Reading an antibody interface on a putative acetyltransferase, one mutant at a time

The surface this binder covers is a mixed patch. Part of it is helix, lined with small and greasy side chains plus a few polar ones; part is strand, rich in aromatic rings; and short loops join in at the edges. The target is a putative acetyltransferase, and the sequence shown may be a single domain of it. The binder is an antibody Fv, a heavy chain (H:) paired with a light chain (L:).

Nothing here was tested at the bench: the structures are computed, and so is every effect on binding. Each mutant is compared with the template, the best design so far. A mutant that is predicted to bind better becomes the new template; otherwise the template stays.

Target sequence: MEVIHDKVNNRFVINIDGLDSFVEYSLNEKEMNLYHTYTPPQLRGKGLAEKVVLSAIEYAKENSLKVIPSCSYVAVFMQRHPEYSELLK
Starting binder, heavy then light chain: VH: EVQLVESGGGLVQPGGSLRLSCSASGFNFSHYEMHWVRQVPGKGLVWISFTSPYGEEIAYADSVRGRFIISRDNAKNTLYLEMNNLRGEDTAVYYCARGPGSLDDWGQGTLVTVSS VL: DIQLTQSPDSLAVSLGERATINCKSSQSLLGNVVLAKFFNWYQQRPGQPPRLLIHWVSNRASGVPDRFSGSGFGTDFTLTITSLQAEDVAIYYCQQFLDLIFTFGQGTKLEIK

The predicted pose of the binder on its target:
Amino acid sequence: MEVIHDKVNNRFVINIDGLDSFVEYSLNEKEMNLYHTYTPPQLRGKGLAEKVVLSAIEYAKENSLKVIPSCSYVAVFMQRHPEYSELLK
Amino acid sequence: EVQLVESGGGLVQPGGSLRLSCSASGFNFSHYEMHWVRQVPGKGLVWISFTSPYGEEIAYADSVRGRFIISRDNAKNTLYLEMNNLRGEDTAVYYCARGPGSLDDWGQGTLVTVSS
Amino acid sequence: DIQLTQSPDSLAVSLGERATINCKSSQSLLGNVVLAKFFNWYQQRPGQPPRLLIHWVSNRASGVPDRFSGSGFGTDFTLTITSLQAEDVAIYYCQQFLDLIFTFGQGTKLEIK
Repeated sequence: MEVIHDKVNNRFVINIDGLDSFVEYSLNEKEMNLYHTYTPPQLRGKGLAEKVVLSAIEYAKENSLKVIPSCSYVAVFMQRHPEYSELLK
Repeated sequence: EVQLVESGGGLVQPGGSLRLSCSASGFNFSHYEMHWVRQVPGKGLVWISFTSPYGEEIAYADSVRGRFIISRDNAKNTLYLEMNNLRGEDTAVYYCARGPGSLDDWGQGTLVTVSS
Repeated sequence: DIQLTQSPDSLAVSLGERATINCKSSQSLLGNVVLAKFFNWYQQRPGQPPRLLIHWVSNRASGVPDRFSGSGFGTDFTLTITSLQAEDVAIYYCQQFLDLIFTFGQGTKLEIK
């Protein structure tokens, strides 16, 4: 299951059987705001939300962007992964 | 403008049930995490429950786990709290609140009184 | 479970003076810098619902006057109100977010002396 960076819709997404698990963002020159994480009920319990959020965080790191954790899932992810704490604004 | 309006409060006997509603307008409801917070008159704020935008993450305070059920209907822009097996200690004003990470908009509250 | 303890429980301050409210978390944050940033302050004026005042330790919410400021590190957080106004009479609550759980302090009542 591969995470696709959908730059048209500003999200990192995994599609399984026509259903999308994703994290949405907004972006400026310096910051990636991760404001919405969604996993359809049919896909829950598979670690998909973690995979899409991790992909977004790694993209921010590679592109020297600060991360704004504007939804509770991303906020908890950052709390549990202090190795990414320097990406926080 | 963002508006959150609670309804469904009232007087109920111990052991009874009640369902609260919070009607949302002025923002894209389906994009926001939603919360219930209660306040006993003259006392402090106590967080009750949270639901993610599509209901895949739900959390409850220990004091209500197993008795209260949070849910949402994004087609109707409405948040719900089903309260079962009510006790005197559940008497409070119940607020709905919007917030990713912080509670940036609050309703006016609806009073629930649990009394014989 | 996190407990947030505010001090003082109440205070009276003269108009135009400085008010300081402290909040202490029972959980150590020294090994987790991220956790410190999920700390908020709310204002509740008499007869009104709460409103967000400060988020992310020190960021003023929209429409909040410059006289309100937040600071903190570790387990100790502070709300400061300079040049106190009559409209600042309210109860102030600190709040911390950890692992999907929201915890409020017990509240601090601010009055005009």

Residues are counted straight along each chain, not by an antibody numbering scheme. In the starting model, H:Glu33 hydrogen-bonds to target Ser72, while H:Pro53, H:Tyr54 and H:Glu56 lie over target His36 and Tyr38. From the light chain, L:Phe38 and L:Phe97 rest on the helix around target Ala75, and L:Asp99 forms a salt bridge with target Arg80.

What happens when the ring at the centre of the light chain's third loop gains a hydroxyl, L:F97Y? The mutant is a poorer predicted binder, and the template stays. L:Phe97 sits against target Ser72, Ala75 and Val76, and its backbone hydrogen-bonds to target Gln79. With tyrosine, the model finds no binding position it trusts. The added polar group probably suits this greasy spot badly.

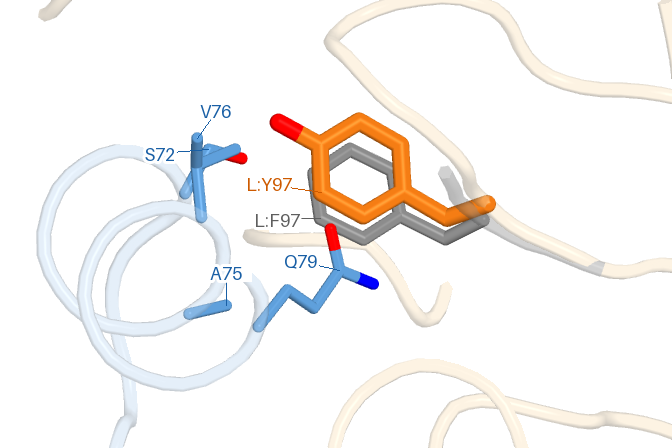
L:F97Y laid onto the earlier design's pose, with the old side chain gray, the new one orange, and target Ser72, Ala75, Val76 and Gln79 blue. These views use one predicted model apiece and draw its polar contacts as dashes; the text goes by what most predictions agree on, which may be fewer bonds.

What if two loops change together, H:G101T in the third heavy loop and L:W56M in the second light loop? This mutant is a better predicted binder and becomes the template. L:Trp56 lies on target Pro69; L:Met56 moves its contact to target Leu88, which L:Phe38 now reaches too. H:Thr101 only grazes target Ala75, where glycine had no steady contact. The pair shares the credit.

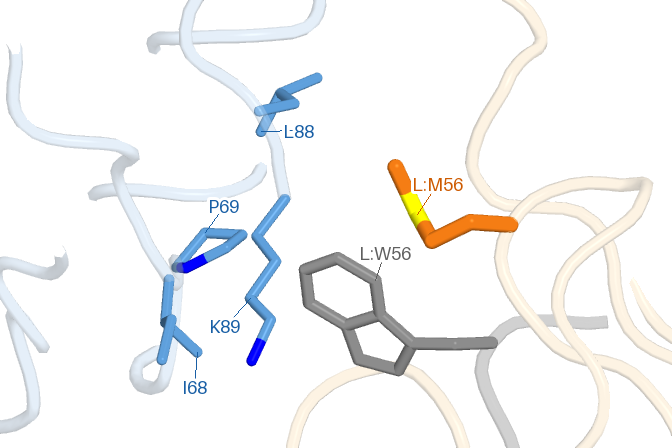
L:W56M, with target Ile68, Pro69, Leu88 and Lys89.

Can the first light loop take smaller side chains, L:L35I with L:F38S? It is a poorer predicted binder, so both edits are dropped. L:Phe38 covers target Pro69, Ala75, Met78, Gln79 and Leu88; L:Ser38 keeps only a hydrogen bond to Gln79. L:Ile35 loses a backbone hydrogen bond to Gln79 and its contact with target Ser85. Lost greasy surface is a likely cause, though the two edits can't be separated.

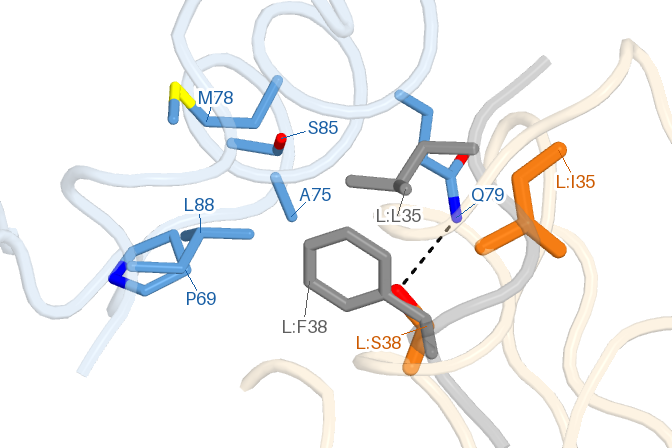
L:F38S and L:L35I, with target Pro69, Ala75, Met78, Gln79, Ser85 and Leu88.

How does the light chain fare with L:V34L and L:F97N together? Much worse: the mutant is a far poorer predicted binder, and the template stands. L:Val34 has only a light touch on target Gln79, whereas L:Phe97 rests on Ser72, Ala75, Val76 and Gln79. No trustworthy pose remains for either replacement. Swapping a large ring for small, polar asparagine plausibly hurts, but L:V34L may contribute.

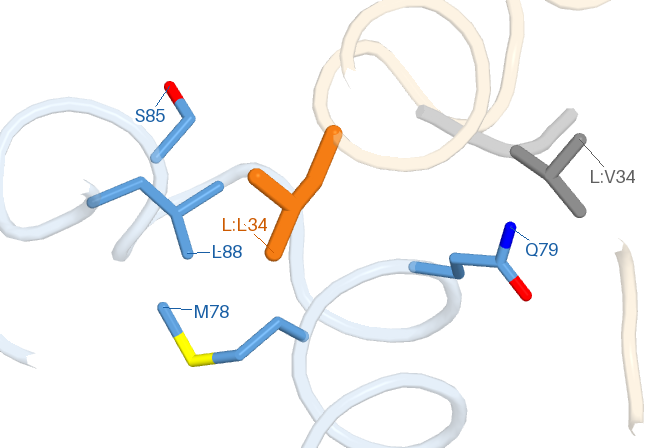
L:V34L laid onto the earlier design's pose, with target Met78, Gln79, Ser85 and Leu88.

Is methionine at L:56 really needed, or will L:M56W do as well? The mutant is on a par with the template as a predicted binder, and the template is kept. L:Trp56 covers target Pro69 as well as Leu88, but L:Phe38 gives up Met78 and Leu88. Gains and losses seem to cancel. So methionine alone is not clearly what helped earlier.

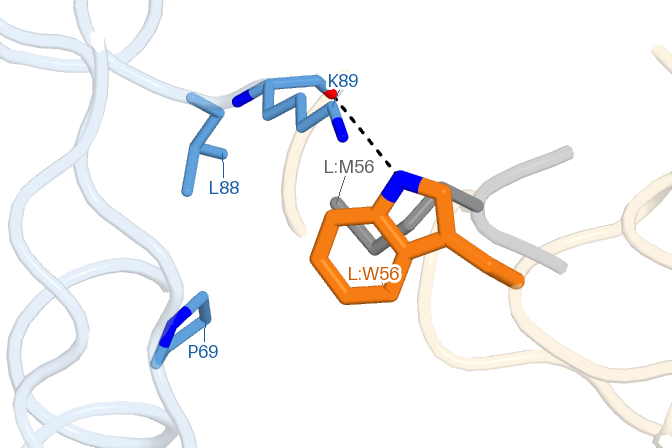
L:M56W, with target Pro69, Leu88 and Lys89.

What do L:K37N, in the first light loop, and L:L98Y, in the third, do together? They make a poorer predicted binder, and neither is carried forward. L:Lys37 brushes target Ser85, and L:Asn37 has no steady contact. L:Tyr98 grazes target Gln79 just as L:Leu98 did. Shortening L:37 may matter, but the pair alone can't show it.

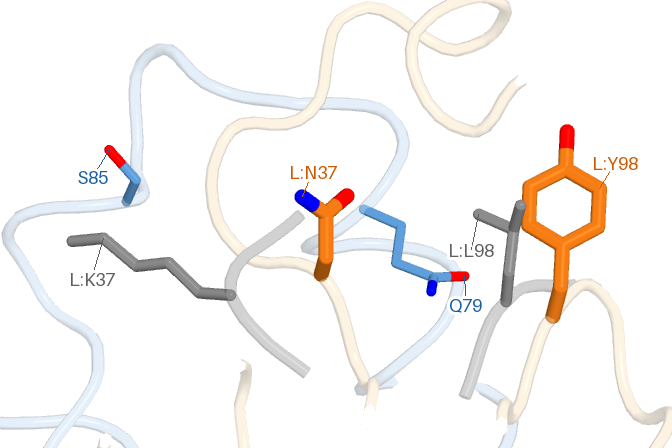
L:L98Y and L:K37N, with target Gln79 and Ser85.

Do H:Y54H, in the second heavy loop, and L:L100V, in the third light loop, change the picture? Hardly: the prediction is level with the template, which stays. H:Tyr54 rests on target His36; H:His54 hydrogen-bonds to it and also reaches Tyr38. Meanwhile L:Val100 touches target Ser72 and Val76 more thinly than leucine did, and H:Glu56 lets go of His36. A smaller side chain at L:100 would be expected to fill less space, so one edit could be masking the other.

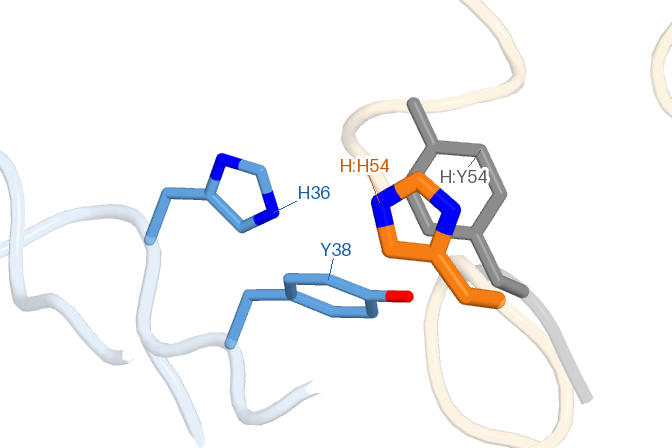
H:Y54H, with the old binder laid onto the new pose, and target His36 and Tyr38.

How much do three heavy-chain edits matter at once: H:H31N, H:P53V and H:T101I, one in each loop? The mutant ranks about equal to the template, which is retained. H:Asn31 touches target Tyr35 less than histidine did, H:Val53 still lies on target His36, and H:Ile101 only skims Pro69 and Ala75. These positions look forgiving, at least in this combination.

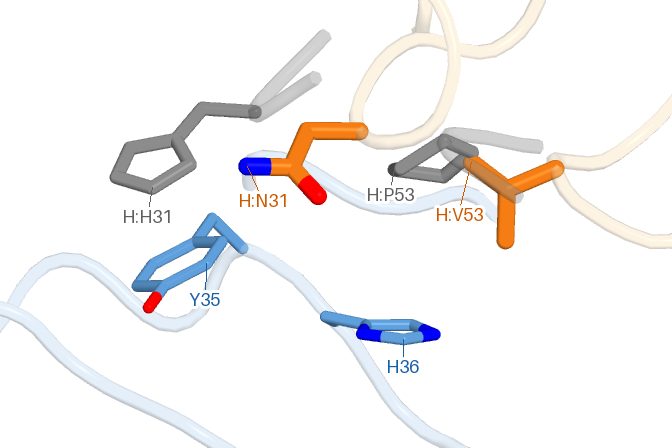
H:P53V and H:H31N, with target Tyr35 and His36.

What follows from H:H31N and H:E33L in the first heavy loop plus L:L35Y in the first light loop? A poorer predicted binder, so the template holds. H:Glu33 hydrogen-bonds to target Ser72; H:Leu33 can't, and rests on Ser70 and Cys71 instead. H:Asn31 gains hydrogen bonds to target Ser26 and Asn33, while L:Tyr35 leaves Gln79 and Ser85 for Pro82. The whole pose shifts, so blame can't be pinned on one edit, though losing a polar partner for Ser72 is a fair suspect.

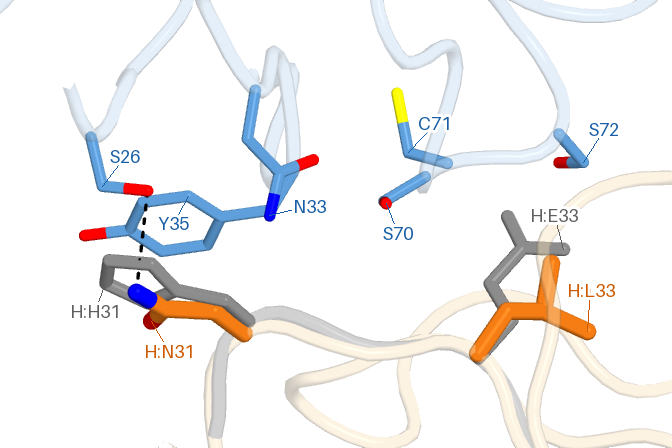
H:E33L and H:H31N, with the old binder laid onto the new pose, and target Ser26, Asn33, Tyr35, Ser70, Cys71 and Ser72.

Would a tyrosine serve at that same heavy position, H:E33Y on its own? It gives a poorer predicted binder, and glutamate stays. Yet H:Tyr33 keeps the contacts with target Cys71 and Ser72, hydrogen bonds included, and H:Glu57 even adds one to Ser72. The listed contacts don't explain the drop.

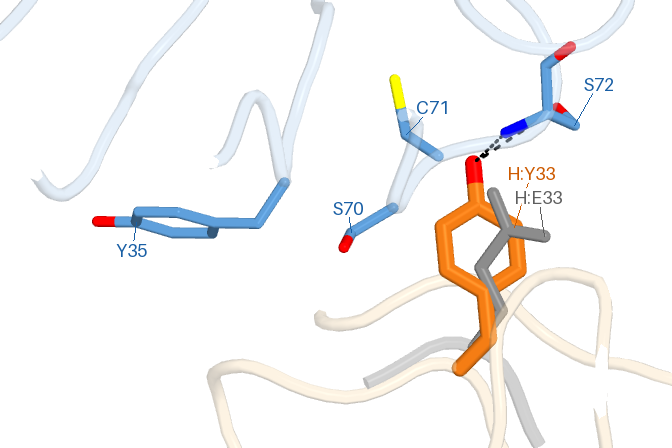
H:E33Y, with target Tyr35, Ser70, Cys71 and Ser72.

What does L:L98Y do without its earlier partner? Very little: it is neither a better nor a poorer predicted binder, and the template is unchanged. Both side chains merely graze target Gln79. Since this edit alone is tolerated, the earlier loss points towards L:K37N, or towards the two in combination.

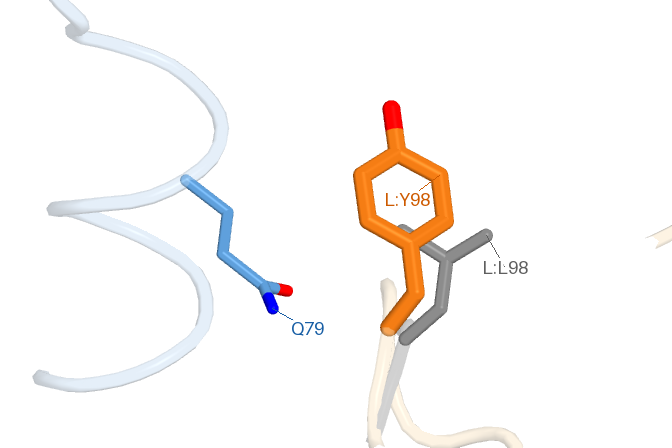
L:L98Y, with target Gln79.

Can both light-chain phenylalanines be replaced, by L:F38H and L:F97L? This is a far poorer predicted binder, and both rings remain in the template. Together they cover target Pro69, Ser72, Ala75, Val76, Met78, Gln79 and Leu88. Neither replacement has a pose the model trusts. Less greasy aromatic surface is the likely trouble, but the shares can't be divided.

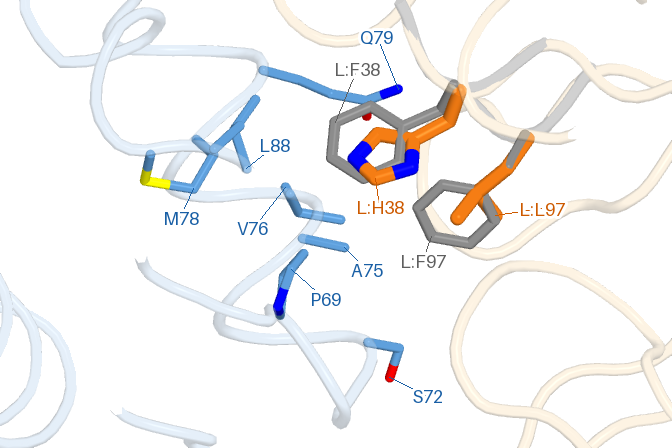
L:F38H and L:F97L laid onto the earlier design's pose, with target Pro69, Ser72, Ala75, Val76, Met78, Gln79 and Leu88.

What if the second heavy loop trades its side chains, H:Y54N and H:E56W? The result is a poorer predicted binder, and the template keeps its tyrosine and glutamate. H:Asn54 still touches target His36 and Tyr38. H:Glu56 hydrogen-bonds to His36; H:Trp56 swaps that for contact with target Pro41 and Arg44. Losing the acid may cost more than the added bulk returns.

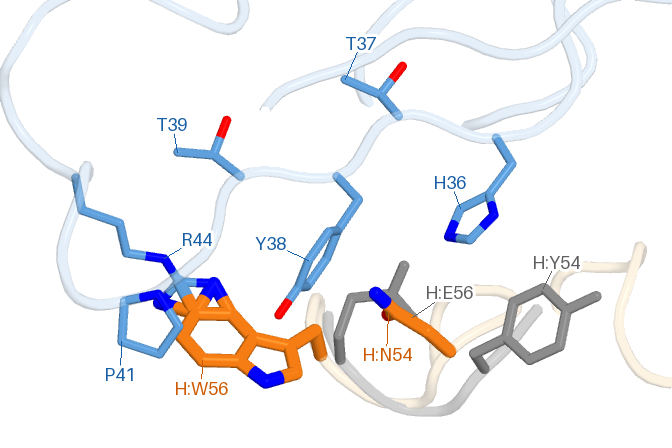
H:E56W and H:Y54N, with target His36, Thr37, Tyr38, Thr39, Pro41 and Arg44.

Does a shorter acid, H:E33D, work alongside L:F97L? No, this too is a poorer predicted binder, and neither edit is kept. H:Asp33 barely reaches target Cys71 and Ser72 and loses the hydrogen bonds, perhaps because it is shorter. L:Leu97 keeps its backbone hydrogen bond to target Gln79 but loses the side chain's contacts. Either edit could be at fault.

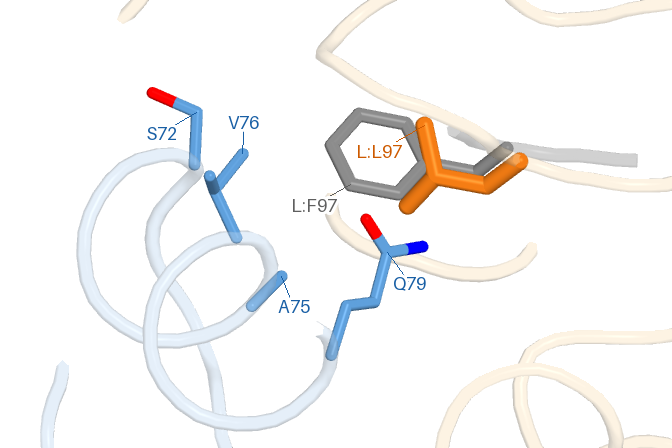
L:F97L, with target Ser72, Ala75, Val76 and Gln79.

How does a charge sit in the middle of the light chain's patch, in L:F97E with H:T101V? Poorly: the mutant is a poorer predicted binder, and the template remains. L:Glu97 retains the backbone hydrogen bond to target Gln79, but its side chain no longer covers Ser72, Ala75 or Val76. H:Val101 makes only glancing contacts. A charged group is probably unwelcome against Ala75 and Val76.

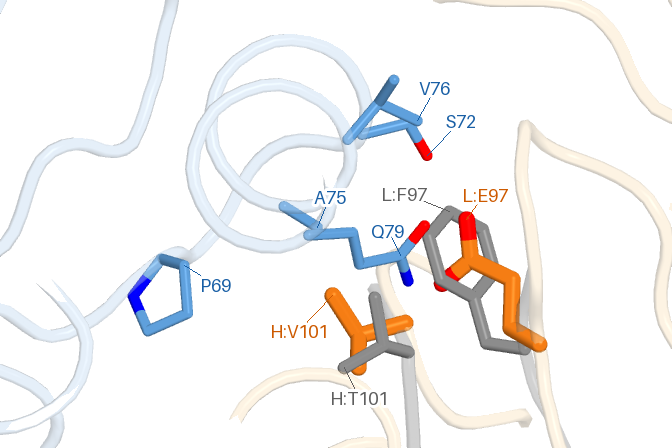
L:F97E and H:T101V, with target Pro69, Ser72, Ala75, Val76 and Gln79.

Can a greasy side chain replace the acid at H:56, this time as the single edit H:E56V? It is a poorer predicted binder, and glutamate stays. H:Val56 lies on target Tyr38 and Arg44 but gives up the hydrogen bond to His36, which valine's side chain cannot make. With no partner edit, the loss belongs to this position.

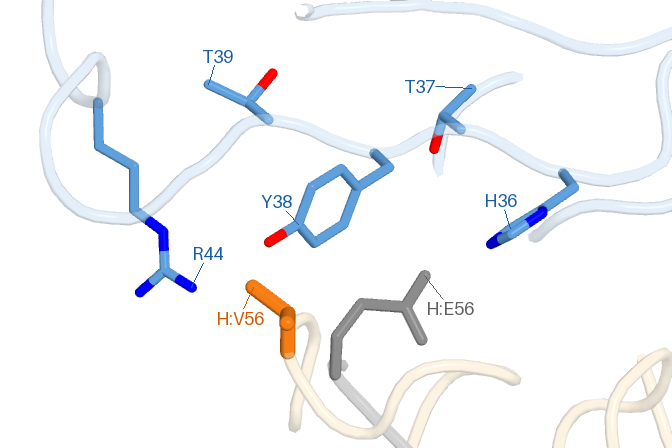
H:E56V, with target His36, Thr37, Tyr38, Thr39 and Arg44.

What does an aromatic ring do at the end of the light chain's third loop, L:L100F? It makes a better predicted binder and is the new template. L:Leu100 touches target Ser72 and Val76; L:Phe100 keeps both and adds Tyr73. L:Val34 also gains contact with Met78, Gln79 and Ser85. The larger ring probably covers more of the helix, and here the edit stands alone.

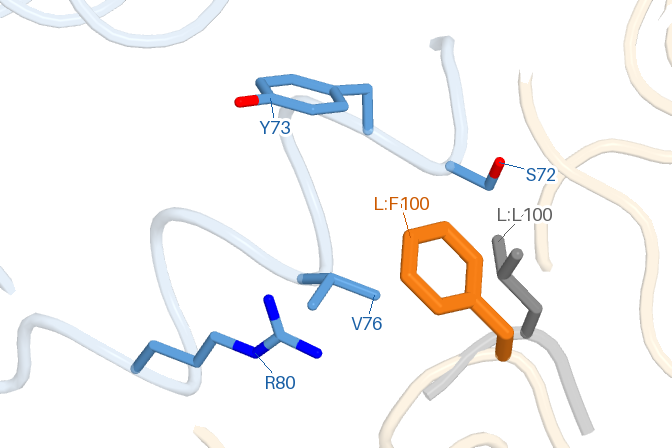
L:L100F, with target Ser72, Tyr73, Val76 and Arg80.

What do three edits in the second loops do together: H:E56D, H:E57L and L:N59D? The mutant is a better predicted binder, and all three join the template. H:Asp56 stays on target Tyr38 and its side chain hydrogen-bonds to the backbone of Thr39. H:Leu57 settles on target Tyr73, which glutamate barely met. L:Asp59, like the asparagine before it, has no steady contact. Better greasy cover of Tyr73 may help, but the gain belongs to the set.

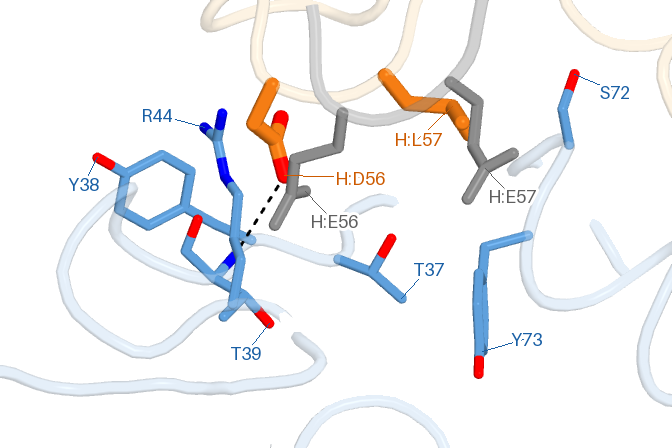
H:E56D and H:E57L, with target Thr37, Tyr38, Thr39, Arg44, Ser72 and Tyr73.

That mutant is the best of the series, and a far better predicted binder than the starting design. It carries H:E56D, H:E57L, H:G101T, L:W56M, L:N59D and L:L100F.

Final binder, heavy then light chain: VH: EVQLVESGGGLVQPGGSLRLSCSASGFNFSHYEMHWVRQVPGKGLVWISFTSPYGDLIAYADSVRGRFIISRDNAKNTLYLEMNNLRGEDTAVYYCARGPTSLDDWGQGTLVTVSS VL: DIQLTQSPDSLAVSLGERATINCKSSQSLLGNVVLAKFFNWYQQRPGQPPRLLIHMVSDRASGVPDRFSGSGFGTDFTLTITSLQAEDVAIYYCQQFLDFIFTFGQGTKLEIK

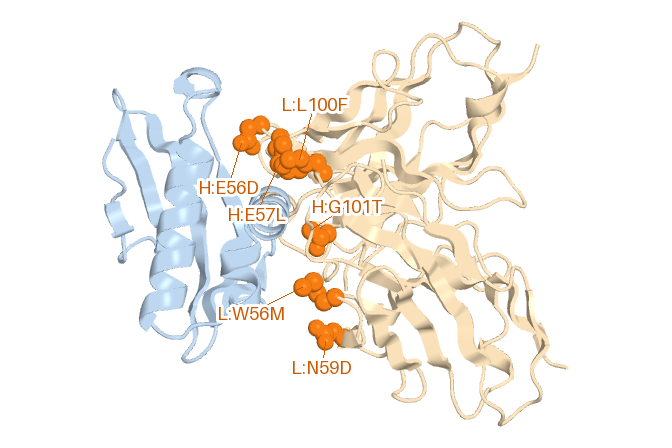
The whole final complex, target pale blue and binder pale orange, with the side chains that differ from the start as orange spheres.

So what does this target want from a binder? Against the helix, the predictions favor aromatic, greasy side chains from the light chain. Phenylalanine at L:97 is the clearest case: tyrosine alone does worse, and leucine, asparagine and glutamate all appear in poorer mutants, though always with a partner edit. Phenylalanine is also favored at L:100, where it beats leucine on its own. L:Phe38 looks valuable for its broad contact, but it was only changed in pairs.

Beside target Ser72, they favor keeping glutamate at H:33. Tyrosine alone is poorer for reasons the contacts don't show, and leucine and aspartate fare badly in company. Near target His36, Tyr38 and Thr39, an acid suits H:56: valine alone is poorer, tryptophan is poorer in a pair, and aspartate belongs to a better set. Leucine at H:57, over Tyr73, is promising but untested alone.

Other positions look more relaxed. L:56 accepts methionine or tryptophan, L:98 accepts leucine or tyrosine, and H:31, H:53 and H:101 tolerate a joint change. L:Asp99, with its salt bridge to target Arg80, was never edited, so its worth is an open question. The main things to avoid are polar or charged groups at L:97 and loss of the acid at H:33 or H:56.